# Fitting a minibinder to the strand edge of an Asp23/Gls24 protein

An exposed β-strand poses a double chemical problem. Its backbone amides and carbonyls need hydrogen-bond partners once water is displaced, while the side chains around it need a complementary surface. Here the strand belongs to an Asp23/Gls24 family envelope stress response protein from Tissierellia, and the partner is a 75-residue minibinder.

The target sequence, possibly one domain of the protein: MEFNNELGKVSINPVVVKTIVANVLRESYGVSGLANVSPKDGIYQLLGWDNSSKGVHVALKDNNIFIDLHIVVQYGIKISTVCENVIENVKYNVENLTGLKVKSVNVNVQGIKVEGN

The starting binder: MSKIELLSKRKNPDGSRTYRFRYRGFLYKAILYPDGHVLLFSLENFKARGYDLSLEDLLQAVIREFYRYIREEEQ

Folding the sequences together gives this model.
Amino acid sequence: MEFNNELGKVSINPVVVKTIVANVLRESYGVSGLANVSPKDGIYQLLGWDNSSKGVHVALKDNNIFIDLHIVVQYGIKISTVCENVIENVKYNVENLTGLKVKSVNVNVQGIKVEGN
Amino acid sequence: MSKIELLSKRKNPDGSRTYRFRYRGFLYKAILYPDGHVLLFSLENFKARGYDLSLEDLLQAVIREFYRYIREEEQ
Repeated sequence: MEFNNELGKVSINPVVVKTIVANVLRESYGVSGLANVSPKDGIYQLLGWDNSSKGVHVALKDNNIFIDLHIVVQYGIKISTVCENVIENVKYNVENLTGLKVKSVNVNVQGIKVEGN
Repeated sequence: MSKIELLSKRKNPDGSRTYRFRYRGFLYKAILYPDGHVLLFSLENFKARGYDLSLEDLLQAVIREFYRYIREEEQ
């Protein structure tokens, strides 16, 4: 399935990709959420799941998708396993639902959440 | 023997406290909430520093040392 962006033909809105990714992450064991990262402003915050698509960065070039994520993980989990599963599941679901190739999924572990009482 | 180097501490309007600190050459921001949970952010790219600890070991050590710092400073 190929998509063309010639004069308003079928194209994939980056918001669709961001939504798919956010839903995958919401169901991912060990992921507490996505981080909003603005180093210039000194902003590092955990996004609520309703706003989590803001933490998904997507580039579309030549029918390829590039995804960059900043995640906050749960304390005490095996981070490497969480990241590997995120990469695999994000790639699978985005490719399956869009028909486009995911060229890269870059997962940055930006923080840890430690549950309180 | 590594200890946290506190850079700043601020009380937020929601009752949480934000600590900015350095630990073993890396910068962190920790938010301590009134219910006791902590949100820790790394402010630097770990791979650019060439460290030899796994990320999970490093971040867990940071959390443990942060809690030790809080206990000692609040006594």

Every structure and outcome here reflects a prediction of the interface, and none is a laboratory measurement.

At the outset, the binder's fourth strand pairs with the target: its Val38, Leu40 and Ser42 make backbone hydrogen bonds with target Val114, Ile112 and Gln110. Alongside, the binder's helix lies against target Tyr75, Ile79 and Ile112. Each round makes substitutions in the parent, meaning the best binder so far.

## The helix and the neighboring strand

Round 1 makes p.Gln60Asn + p.Arg64Glu in the helix, and the pair is computed to be favorable. Binder Gln60 rests on target Tyr75, whereas the shorter Asn only grazes Tyr75 and Ile112. Position 64 reverses its charge but stays at the fringe of that tyrosine. Elsewhere, binder Val38 gains packing against target Val114. These contacts do not clearly explain the improvement. Both substitutions pass into the new parent.

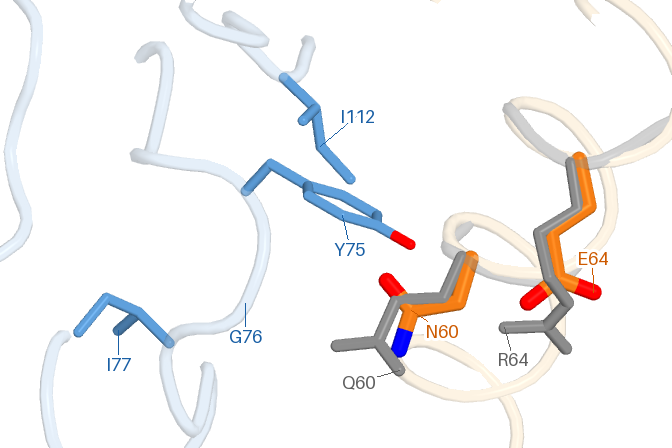
Substitutions p.Gln60Asn + p.Arg64Glu near target Tyr75 and Ile112, with old side chains in gray, new ones in orange and target residues in blue. The close-ups each come from a single predicted structure, whose polar contacts are dashed; the description keeps to bonds found in a majority of the models.

In round 2, p.His37Phe + p.Leu59Phe + p.Tyr67Leu scores far below the parent. Beforehand, His37 on the binder's pairing strand meets target Glu115, while Leu59 and Tyr67 on its helix cover target Ile112 and Val114. Afterward, the binder cannot be placed reliably. A ring at position 59 may crowd the interface, but any of the substitutions could be responsible.

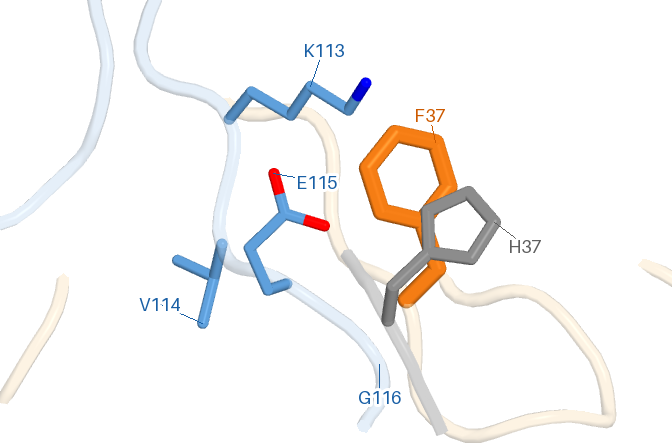
The site of p.His37Phe, beside target Lys113 through Gly116.

Round 3, p.Leu43Pro + p.Phe46Gly + p.Asn60Glu, is computed to be strongly unfavorable. Leu43, in the loop after the binder's strand, lies against target Tyr44 and hydrogen-bonds to it through the backbone. Proline, which restricts the backbone and has no amide hydrogen, keeps no lasting contact. Binder Gly46 and Glu60 remain peripheral, but the whole binder shifts and its Ser42 loses a hydrogen bond to target Gln110. A distorted loop is a plausible cause.

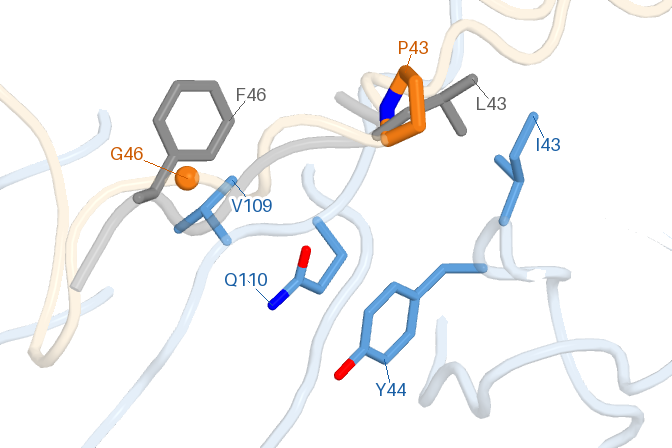
Loop substitutions p.Leu43Pro + p.Phe46Gly, with target Tyr44, Val109 and Gln110.

With p.His37Phe + p.Tyr51His + p.Ile63Met, round 4 scores far below the parent. Ile63 on the parent's helix sits against target Tyr75 and Val114, while its loop residue Tyr51 has no regular partner. The variant yields no dependable arrangement to inspect. Flexible methionine may fill the site less well than branched isoleucine, although the phenylalanine at position 37, shared with round 2, is also a suspect.

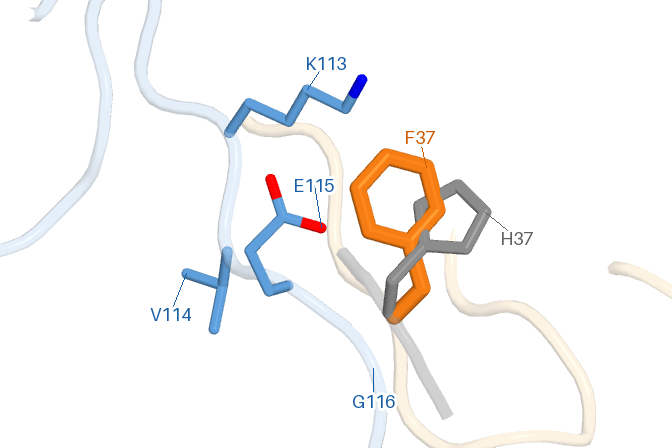
Substitution p.His37Phe, with target Glu115 and its neighbors.

## Along the paired strands

Round 5 brings p.Val38Gln + p.Phe41Ser + p.Glu56Met, which is computed to be highly unfavorable. The parent's Phe41 spreads across target Tyr44, Gln45, Leu46 and Val72, a patch that serine is too small and polar to cover. Also at stake are binder Val38's packing on target Val114 and binder Glu56's hydrogen bond to the backbone of target Ile79. The predicted complex is too uncertain to show which loss matters most.

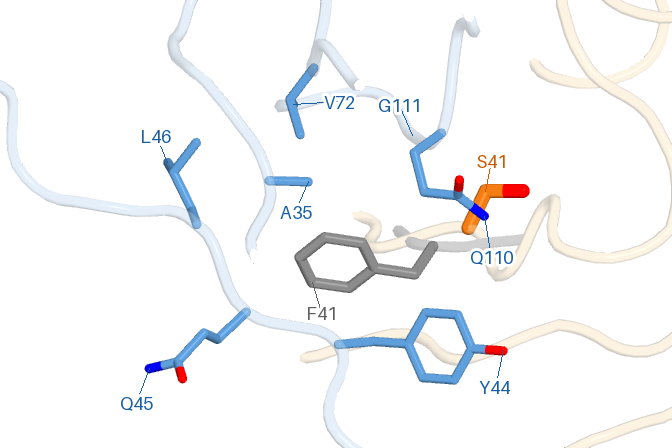
Substitution p.Phe41Ser, overlaid on the parent's pose, among target Tyr44, Gln45, Leu46 and Val72.

For round 6, p.His37Gly + p.Leu39Phe + p.Glu56Asp scores below the parent. Binder Phe39 still meets target Leu46 and Lys113, and binder Asp56 keeps the bond to target Ile79. Glycine gives up most contact with target Glu115, while nearby binder Asp35 picks up target Gly116 and Asn117. However, binder Lys29 and Leu43 stop packing against target Tyr44, and Leu43 loses its hydrogen bond there. Those losses may outweigh the gains.

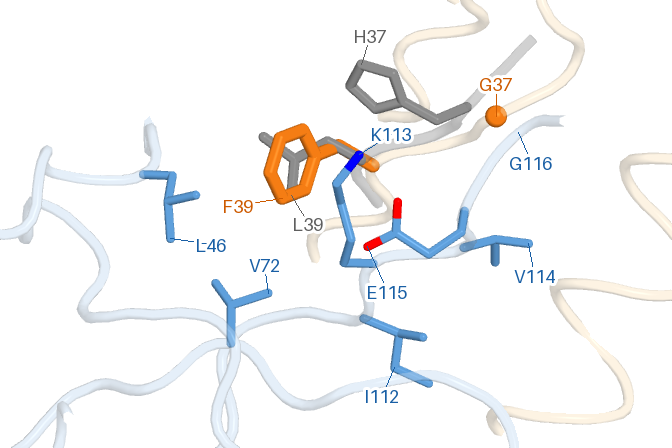
Substitutions p.His37Gly + p.Leu39Phe, facing target Leu46, Lys113 and Glu115.

In round 7, p.Lys29Arg + p.Leu39Ser + p.Ile63Trp is computed to be strongly unfavorable. Lys29, on the parent's third strand, hydrogen-bonds to the backbone of target Tyr44, and the parent's Leu39 and Ile63 supply nonpolar packing. No trustworthy placement emerges for the variant. Serine may leave a gap over target Leu46, and tryptophan may be too large beside target Tyr75 and Val114.

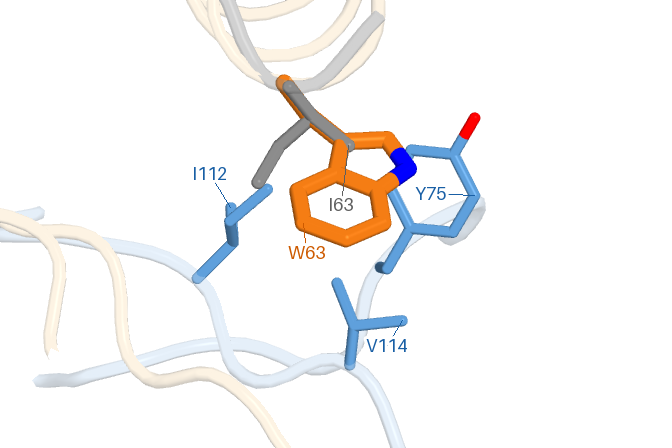
Helix substitution p.Ile63Trp, with target Tyr75, Ile112 and Val114.

Round 8 combines p.His37Tyr + p.Lys47His and scores far below the parent. The tyrosine retains contact with target Glu115 and adds target Lys113, while loop position 47 remains marginal near target Asn108. Binder Lys29 loses its packing on target Tyr44, which hardly accounts for so large a drop. Still, every variant with Phe or Tyr at position 37 has fared badly, suggesting that these rings suit it poorly.

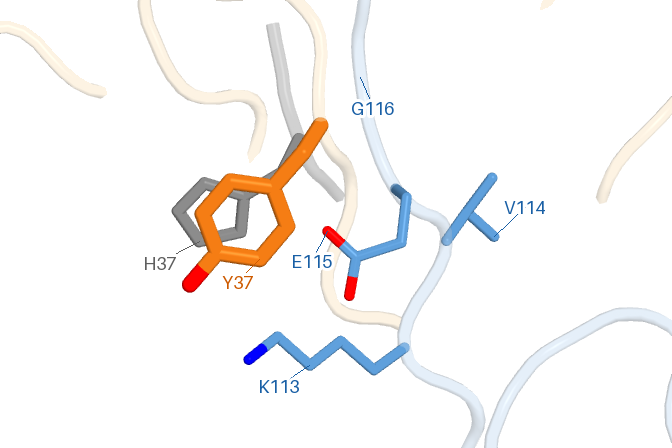
Substitution p.His37Tyr, alongside target Lys113 and Glu115.

The round 9 set, p.Phe46Tyr + p.Glu64His + p.Tyr67Asp, is computed to be very unfavorable. Binder Tyr46 only skims the target strand, and His64 has no persistent partner. Target Val114 loses the packing of both binder Tyr67 and Val38. Binder Lys29 trades its packing on target Tyr44 for a salt bridge with target Asp41 and contact with target Ile43. Uncovering a nonpolar side chain while placing a carboxylate nearby may cost more than these additions repay.

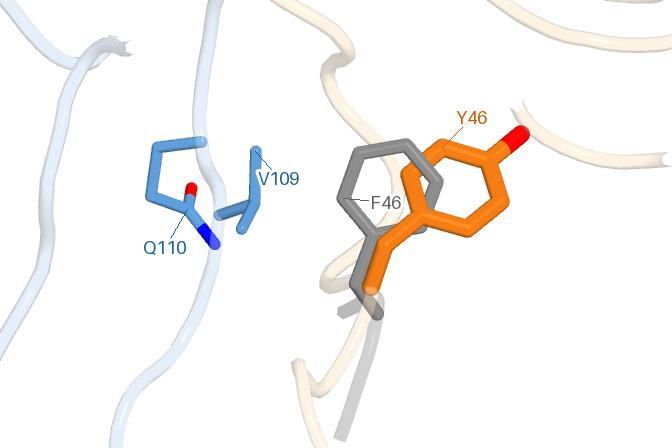
Loop substitution p.Phe46Tyr, near target Val109 and Gln110.

Round 10, p.Val38Phe + p.Lys47Leu + p.Tyr67Val, scores about level with the parent, which is retained. Binder Phe38 preserves both the backbone pairing and the packing with target Val114, and Leu47 just brushes target Val109. Binder Val67 falls out of contact, while Asn60 gains a hydrogen bond to target Tyr75. Tyrosine at 67 is therefore dispensable in this setting, perhaps because the larger residue at 38 compensates.

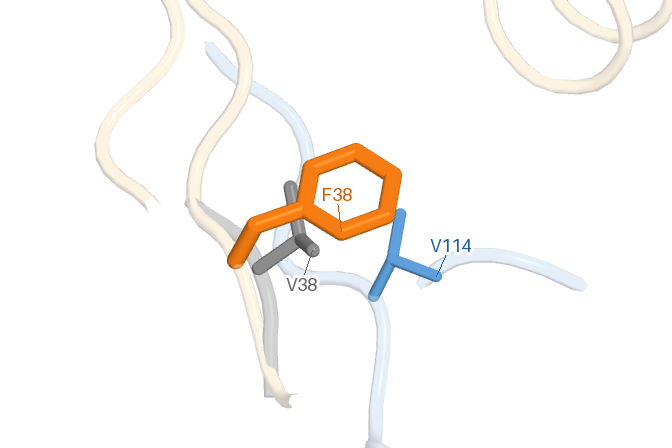
Substitution p.Val38Phe, opposite target Val114.

In round 11, p.Leu39Gln + p.Glu44Asp + p.Asn60His scores far below the parent. Where binder Leu39 lies firmly against target Leu46 and Lys113, glutamine makes only glancing contact. Binder Asp44 stays at the edge of target Gln110, and His60 gains packing on target Tyr75 and Ile79. Meanwhile, binder Lys29, Val38 and Leu43 lose interactions. Together with round 7, this suggests that position 39 needs a nonpolar side chain.

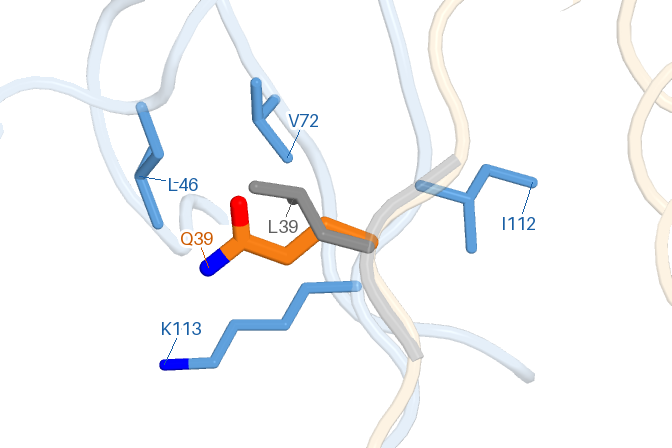
Substitution p.Leu39Gln, among target Leu46, Val72, Ile112 and Lys113.

## The connecting loop and its flanks

Round 12 introduces p.Val38Trp + p.Tyr51Val + p.Glu56Gln and is computed to be unfavorable. Binder Trp38 maintains the contacts with target Val114, and Val51 reaches target Ser80 and Glu84. Glutamine, which can donate hydrogen bonds as well as accept them, engages the backbone of target Ile77 in addition to Ile79. Against that, binder Lys29 and Leu43 each give up an interaction with target Tyr44. New contacts alone do not guarantee a better design.

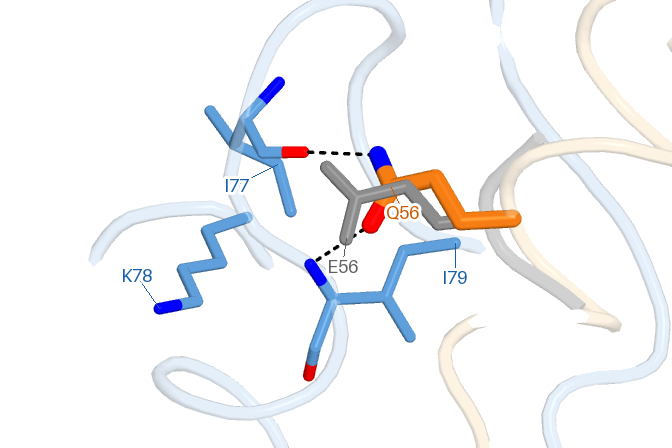
Substitution p.Glu56Gln, beside target Ile77, Lys78 and Ile79.

Round 13 makes p.His37Gly + p.Asn45Met + p.Tyr51Phe, which scores above the parent and replaces it. Binder Asn45 scarcely reaches target Asn108, but methionine settles against both that residue and target His70. Phe51, like the tyrosine before it, has no consistent contact. As in round 6, glycine at 37 comes with binder Asp35 lying on target Gly116 and pairing with the backbone of target Asn117. Binder Ile63 also gains target Ile112, though packing is lost at target Tyr44 and Lys113. Extending the interface at both ends of the strand may explain the gain.

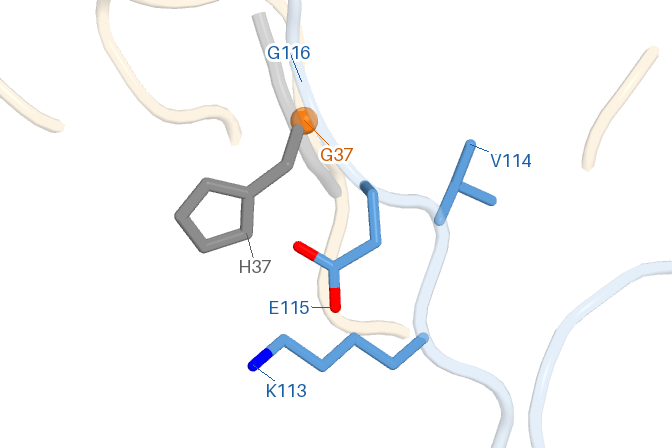
Substitution p.His37Gly, with target Val114, Glu115 and Gly116.

In round 14, p.Met45Ala + p.Leu53Pro + p.Glu56Gln is computed to be favorable, and all three are carried forward. Alanine surrenders methionine's close fit against target His70 and Asn108, so that packing appears optional. Binder Gln56 hydrogen-bonds to the backbones of target Ile77 and Ile79, where glutamate uses Ile79 and Ser80. Position 53 stays clear of the target, but proline may help define the start of the binder's helix. Since glutamine also appears in the unfavorable round 12, it cannot take the credit alone.

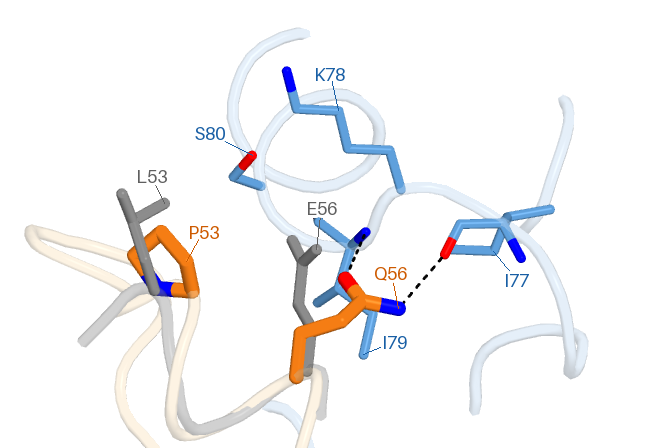
Substitutions p.Leu53Pro + p.Glu56Gln, with target Ile77 through Ser80.

With p.Arg20Lys + p.Leu40Arg, round 15 scores far below the parent. Arg20, on the parent's second strand, only grazes target Gly42, whereas its Leu40 pairs with the backbone of target Ile112. The variant finds no convincing position on the target. The arginine at 40 is the likelier cause, since a long, charged side chain could disturb the packing that holds the strand in place.

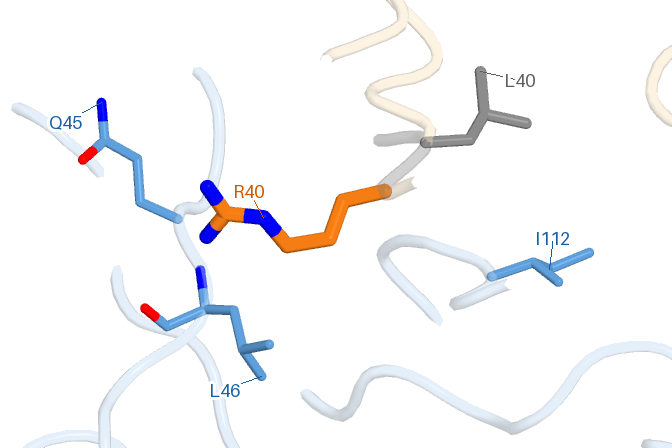
Substitution p.Leu40Arg, with target Gln45, Leu46 and Ile112.

Round 16, p.Leu40Val + p.Ala45Val + p.Lys47Glu, is computed to be roughly neutral, and the parent stands. Valine, nonpolar and well suited to strands, keeps position 40 paired with target Ile112. Binder Val45 restores packing on target His70 and Asn108, and Glu47 remains peripheral. Binder Leu39 gains target Val72, while Leu43 loses its hydrogen bond to target Tyr44, so the changes may offset one another.

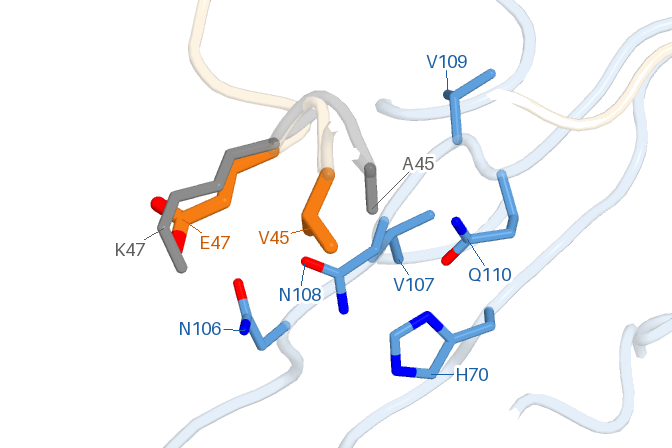
Substitutions p.Ala45Val + p.Lys47Glu, near target His70, Val107 and Asn108.

## The whole interface

The best design comes from round 14 and scores far above the start. Its net changes are p.His37Gly + p.Asn45Ala + p.Tyr51Phe + p.Leu53Pro + p.Glu56Gln + p.Gln60Asn + p.Arg64Glu.

Its sequence: MSKIELLSKRKNPDGSRTYRFRYRGFLYKAILYPDGGVLLFSLEAFKARGFDPSLQDLLNAVIEEFYRYIREEEQ

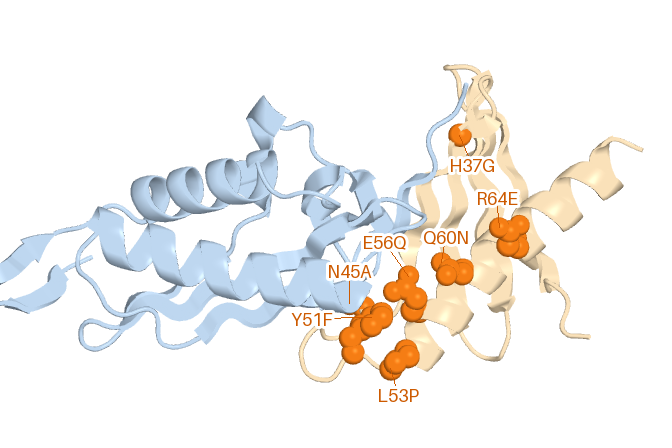
The final complex, with the target in pale blue, the binder in pale orange and side chains that differ from the start as orange spheres.

This interface is predicted with confidence. In it, the binder's loop continues the backbone pairing, Phe46 with target Val109 and Ala48 with target Val107, and binder Phe51 rests on target Ile79 and Val109.

What, then, does this target want? Since substitutions always come in groups, the preferences at single positions are inferences. The predictions favor a long run of backbone pairing, centered on binder positions 38, 40 and 42 and extended by 35, 46 and 48. They favor nonpolar support along that binder strand: Val or Phe at 38, Leu at 39, Leu or Val at 40, and Phe41 and Leu43 over target Tyr44. On the helix, they favor Leu59 and Ile63 against target Ile112, a compact Asn at 60, and a side chain at 56, such as Gln, that can hydrogen-bond to the target backbone around Ile79. Glycine at 37 works in the right company, and position 45 accepts nonpolar side chains of several sizes.

The same predictions argue against Phe or Tyr at binder position 37, polar or charged replacements at 38 through 41, proline at 43, larger or longer side chains at 59 and 63, and aspartate at 67.